The target is a carboxypeptidase regulatory-like domain-containing protein from Candidatus Kaiserbacteria.

Target sequence: MSPIRYKPLLLPRLVKIGAISTALLLSVWYVGFQARFIIEGPRVVLSPEPAVVYKDRVVTLNGTATNITALSINGRPIATDPEGNFSEPVVLENGYTIMSIDARDRYGRAVHIERPLVFMPDDSSATGELSLSK

Starting nanobody, numbered sequentially along the chain: QVQLVESGGGSVQAGGSLRLSCAASGSIYSIVAMGWYRQAPGKQRELVAAILSDGTTVYADFVKGRFTISRDNAKNTVYLQMNSLKPEDTAVYYCKADVRRRPYDRHGYDYWGQGTQVTVSS

Structure prediction before any mutation:
Amino acid sequence: MSPIRYKPLLLPRLVKIGAISTALLLSVWYVGFQARFIIEGPRVVLSPEPAVVYKDRVVTLNGTATNITALSINGRPIATDPEGNFSEPVVLENGYTIMSIDARDRYGRAVHIERPLVFMPDDSSATGELSLSK
Amino acid sequence: QVQLVESGGGSVQAGGSLRLSCAASGSIYSIVAMGWYRQAPGKQRELVAAILSDGTTVYADFVKGRFTISRDNAKNTVYLQMNSLKPEDTAVYYCKADVRRRPYDRHGYDYWGQGTQVTVSS
């Protein structure tokens, strides 16, 4: 009496070991792939870089902020577009101001950027109200 | 606490010179910027000169060439050498500093001196 030919699982232990090993490798890959978002910190780049001296009281700061949940300029929350771009007008006082840009990611990691900005009107012609007729 | 002490003000005849000093003292980790402002009676306070942490100097157009700002980092002191003084330079001169008090401070804080009078007579 010849034994019934066993299906290709004659070594089911090897198939089980292979399946477990594959599942472990996929799990490690999935965890590693997800962990890279944790490894990448928040990033803020000003583009273009602001000048040091301005003749206009209102200066627009432009840049990109990626991997963030919060972004602020001098403590004031600002928003980005879906691609991470921001464009924020700031009003300078006569003289120098240190602009602080702060961002945080979902894990509380932060990036901090400071830029000195100096507003010096050409002449003390800013003695009256802003010429709204212009 | 951080304190700014101004000195060197006073009265001088037109064409004369004065040297203002502003010493910062207290809990100072680093100074981001220091500068001089002035306010004449009936006018708004205006920047005269500033020196940034990288050594960059900035001068208002009305004082360029007559005044020189400098800094002694060892003493946390800024100087304003004022030459060829004019009666129009008569004002109270204020020192301003943007100071970090701790290494882990995320930004500096602005401190002002009490002001020193400069009077230029013709």

All structures and binding effects described here are computed, and none has been measured.

The first candidate carries A50G+V58L+K96F, and prediction places it below the baseline, which is the starting nanobody. In that design, binder A50 and K96 both lie against target Y96, with K96 also making backbone hydrogen bonds to it, while binder V58 covers target V53, V118 and M120. The candidate has no reliable modelled pose. Disturbing Y96 from two sides may be the cause, but the replacements cannot be judged separately.

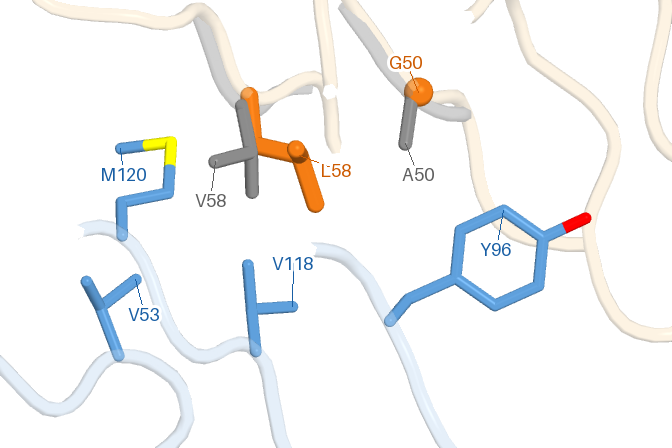
V58L and A50G are laid onto the earlier design's pose near target V53, Y96, V118 and M120, with old side chains gray, new ones orange and target residues blue. Each close-up shows one of several predicted models, with close polar atoms joined by dashes; the description keeps to bonds found in a majority of the models.

V32K makes predicted binding much stronger. In CDR1, the valine touches only target I98. Lysine keeps that contact and adds a salt bridge to target E114. Its long hydrocarbon stem and charged tip suit a spot where a hydrophobic residue neighbors an acidic one, which probably explains the gain. V32K enters the baseline.

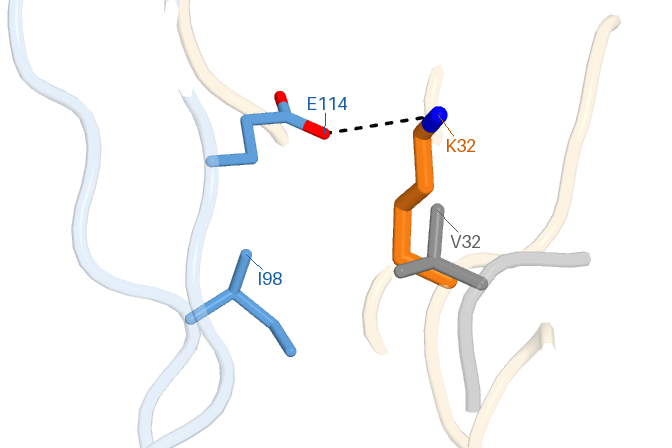
V32K is shown with target I98 and E114.

The candidate G35Q+L52I+H107K is classed as strongly affinity-reducing in the prediction. In the baseline, binder G35 only grazes target Y96, L52 rests on target P116, and H107 on target N74. The candidate finds no dependable pose, so its new contacts are unknown. Glutamine may need more room than the glycine site offers, though either of the other replacements could contribute.

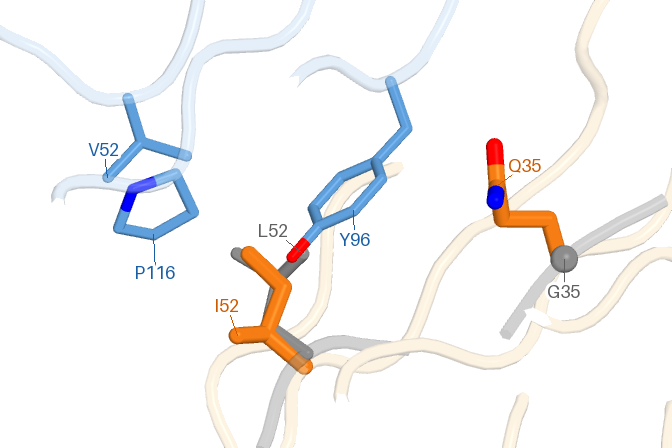
L52I and G35Q are shown with target V52, Y96 and P116.

Were the binder to take on V58I, the expected result would be essentially no change in binding. The CDR2 isoleucine still meets target V118 and M120 but loses the valine's contact with V53. Elsewhere, binder K32 gains packing against target E114, and A33 against target I98. The hydrophobic patch appears to accept either β-branched side chain, and the baseline keeps valine.

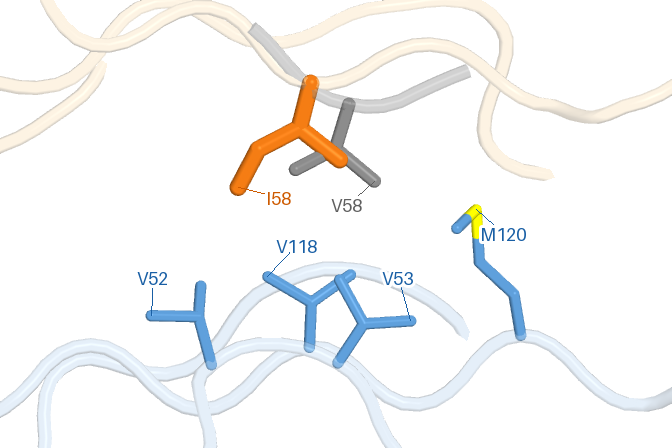
V58I is shown with target V52, V53, V118 and M120.

Evaluation of L52Y places it below the baseline in predicted binding. The CDR2 leucine touches target P116, and tyrosine reaches both P116 and I98. Binder L47 meanwhile gains contact with target Y96 but loses its backbone hydrogen bond to target N94. The larger ring may unsettle the neighboring fit enough to outweigh its extra contact, and leucine stays.

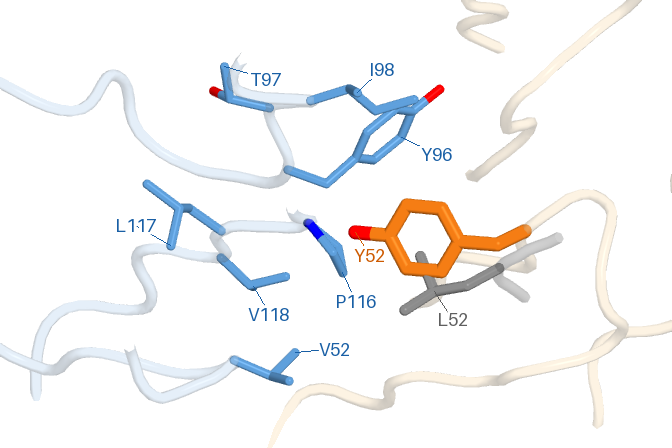
L52Y is shown with target V52, Y96, T97, I98, P116, L117 and V118.

T56S leaves predicted binding about the same. Neither threonine nor serine at this CDR2 position holds a lasting contact with the target, so losing a methyl group probably matters little. The added packing by binder K32 and A33 seen with V58I appears here too, again without benefit. The replacement is not adopted.

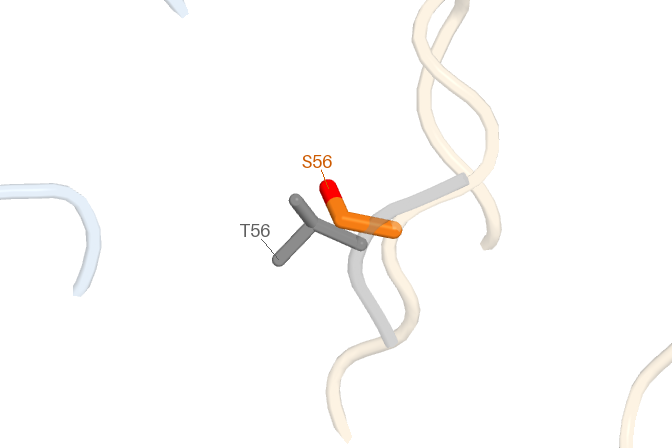
T56S is shown, with no target residue near enough to draw.

H107R is classed as affinity-neutral in the prediction. The CDR3 histidine leans on target N74. Arginine keeps this contact, hydrogen bonds to the N74 backbone and also reaches target S100. These additions bring no clear advantage, perhaps because holding a flexible side chain in place costs about as much as it earns. The baseline keeps histidine.

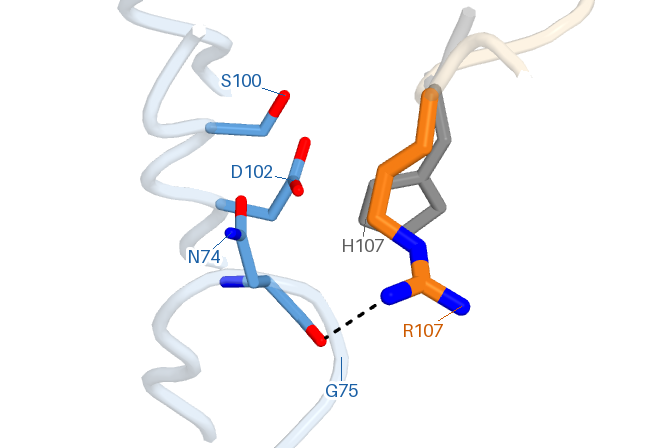
H107R is shown with target N74, G75, S100 and D102.

Were the binder to take on G35D, the predicted result would be a large loss of binding. Glycine makes only glancing contact with target Y96, and with aspartate no trustworthy pose emerges. Together with the earlier candidate containing G35Q, this suggests that there is little room for a polar side chain here. A residue can matter even when it hardly touches the target, and G35 stays.

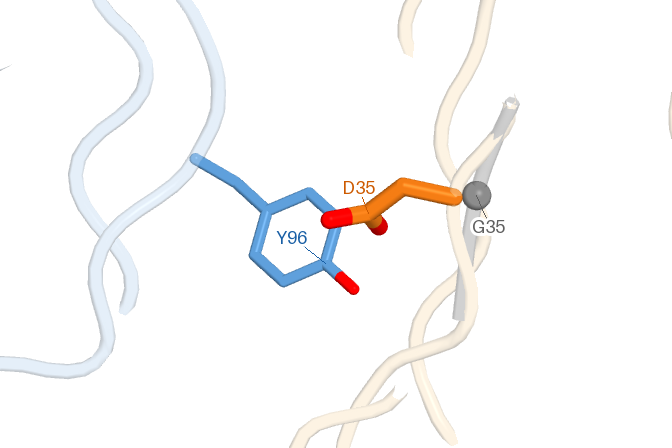
G35D is laid onto the earlier design's pose beside target Y96.

Prediction places V58I+D98N+Y104D above the baseline. Binder I58 again covers target V118 and M120, N98 touches target I98 as the aspartate did, and binder position 104 has no stable contact before or after. In the framework, a backbone hydrogen bond to target N94 passes from L47 to R45, and D61 loses both a salt bridge to target K55 and an unfavorable approach to target D122.

V58I alone was neutral, so the gain probably involves the CDR3 replacements. Removing a charge beside hydrophobic target I98 could help, but no candidate isolates that effect. All three replacements join the baseline.

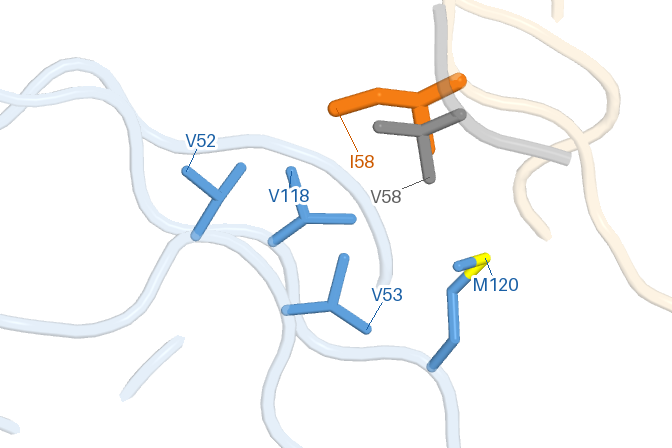
V58I is shown with target V52, V53, V118 and M120.

R100S+G108Y+D110G makes predicted binding much weaker. Serine gives up the salt bridge from binder R100 to target E114. Where binder G108 just brushed target S100, tyrosine presses against target I98 and E114, and D110G removes a like-charge approach to target E93. The pose shifts, and binder K32 and A33 lose their packing on E114 and I98, respectively. The missing salt bridge and the intruding ring are both plausible causes, and none of the three replacements is kept.

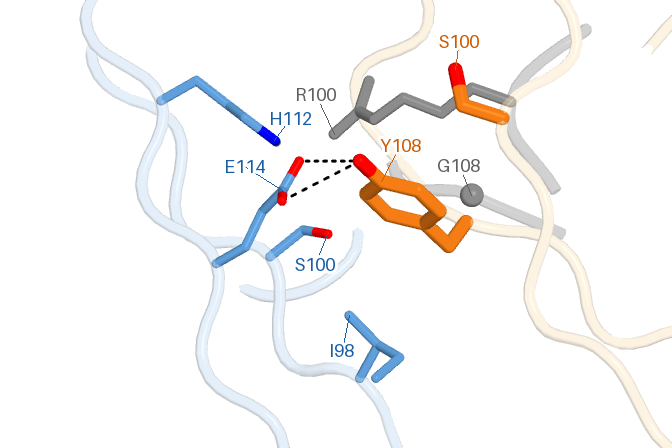
G108Y and R100S are shown with target I98, S100, H112 and E114.

The candidate K32V+I58V+N98T is classed as strongly affinity-reducing in the prediction. Binder V32 still touches target I98 but has no hold on E114. V58 contacts target V118 without M120, and T98 exchanges packing on target I98 for a hydrogen bond to target Y96. Given the earlier gain from V32K alone, losing its salt bridge likely accounts for much of the drop, although the other replacements may share in it. The baseline stands.

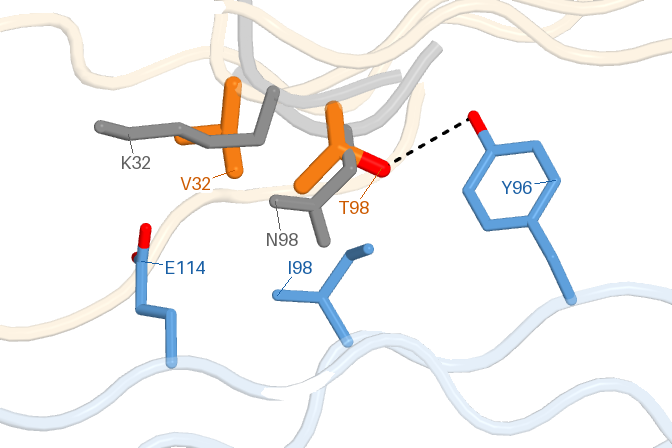
K32V and N98T are shown with target Y96, I98 and E114.

Were the binder to take on K96Y, a large loss of binding would be expected. Binder K96 lies along target Y96 and makes backbone hydrogen bonds with it, whereas the tyrosine candidate has no convincing pose. The first candidate also put an aromatic ring here and also lacked one. A slender, flexible side chain may fit where a rigid ring cannot, and lysine is retained.

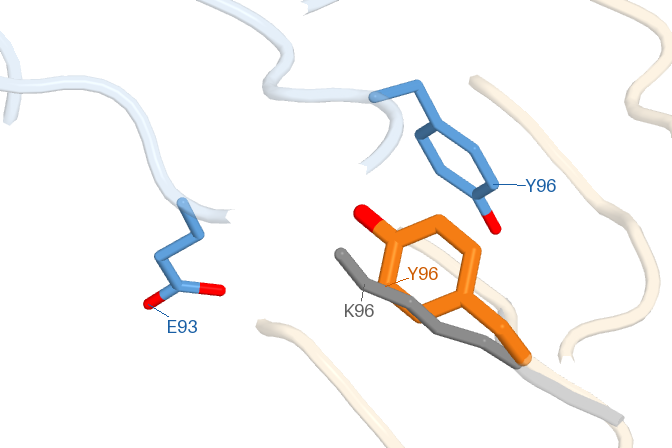
K96Y is laid onto the earlier design's pose near target E93 and Y96.

Evaluation of A33S places it far below the baseline in predicted binding. The CDR1 alanine sits against target Y96 and I98. Serine keeps both contacts and adds a hydrogen bond to Y96, but the pose moves, and binder I58 loses target V118. Accommodating a hydroxyl in this snug, largely nonpolar spot may pull the rest of the interface out of alignment. Alanine stays.

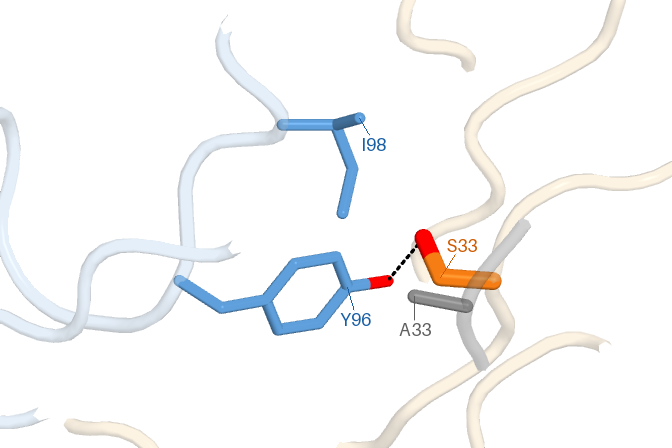
A33S is shown with target Y96 and I98.

D54S makes no appreciable difference to predicted binding. Neither side chain at this CDR2 position engages the target consistently, so the negative charge appears to have little role in recognition. The baseline is unchanged.

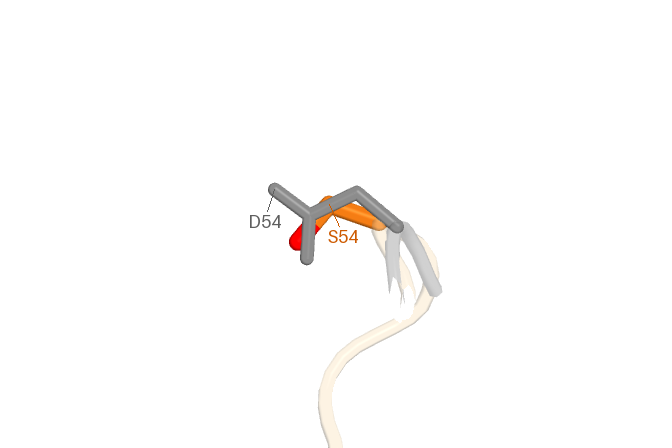
D54S is shown, with no target residue within drawing range.

H107R, now made on the baseline containing V58I+D98N+Y104D, is classed as affinity-neutral in the prediction. This time arginine gives up the histidine's contact with target N74 and forms no steady new one. Neighboring binder R106 loses its packing on target D102 and R104, along with its like-charge approach to R104. Arginine thus gives similar outcomes with different contacts, suggesting that the N74 contact counts for little. Histidine is kept.

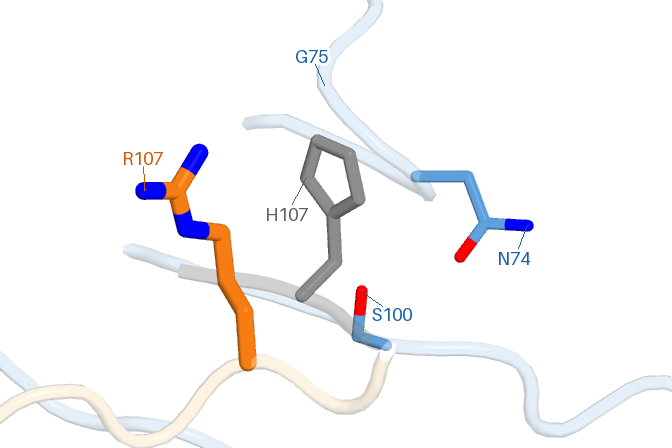
H107R is shown with target N74, G75 and S100.

Were the binder to take on R106P, the predicted result would be an improvement in binding. The CDR3 arginine forms a salt bridge with target D102 but also lies against the positively charged target R104. Proline gives up both, resting on target H112 and hydrogen bonding to it through the backbone. Binder H107 leaves target N74 to touch H112 and hydrogen bond to D102. Farther away, binder D61 regains its salt bridge with target K55, while A33 loses target I98 and R45 loses its bond to target N94.

Relief of charge repulsion and a stiffer loop may both contribute, with H107 taking over as the partner of D102. R106P enters the baseline.

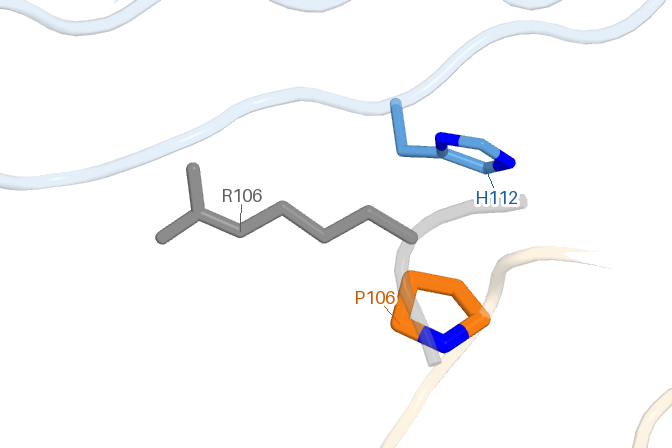
R106P is shown beside target H112, with the old binder laid onto the new pose.

The best design overall carries V32K+V58I+D98N+Y104D+R106P. Its predicted binding is far better than that of the starting nanobody, and its interface is modelled with confidence.

Final sequence: QVQLVESGGGSVQAGGSLRLSCAASGSIYSIKAMGWYRQAPGKQRELVAAILSDGTTIYADFVKGRFTISRDNAKNTVYLQMNSLKPEDTAVYYCKANVRRRPDDPHGYDYWGQGTQVTVSS

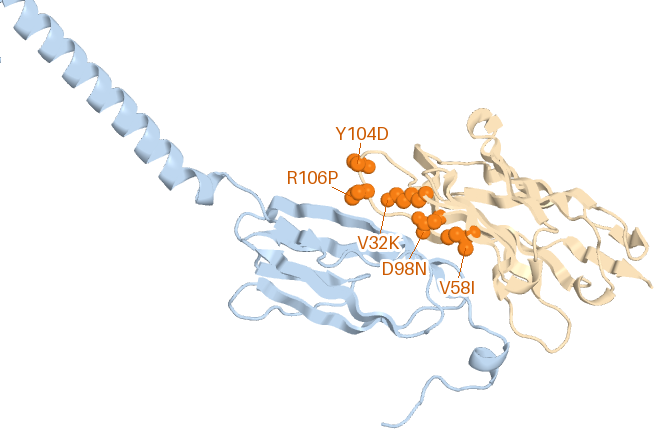
The whole final complex is shown with the target pale blue, the binder pale orange and side chains that differ from the start as orange spheres.

The predictions favor a binder that fits closely around target Y96, using small A33 and A50, glycine at 35, and Y37 and K96 for packing and backbone hydrogen bonds. The clearest single gain comes from lysine at binder position 32, which pairs with target E114. Aliphatic side chains suit the adjoining surface: binder L47 on target G95 and M120, L52 on P116, and isoleucine or valine at 58 on V53, V118 and M120. In CDR3, the favored arrangement has neutral N98 against target I98, proline at 106 against target H112, and H107 bonded to target D102. Binder positions 54 and 56 tolerate serine without benefit.

The predictions disfavor polar replacements at binder positions 33 and 35, aromatic rings at 52 and 96, and changes that give up salt bridges to target E114. An added hydrogen bond or a larger contact surface appears worthwhile only if the surrounding fit survives.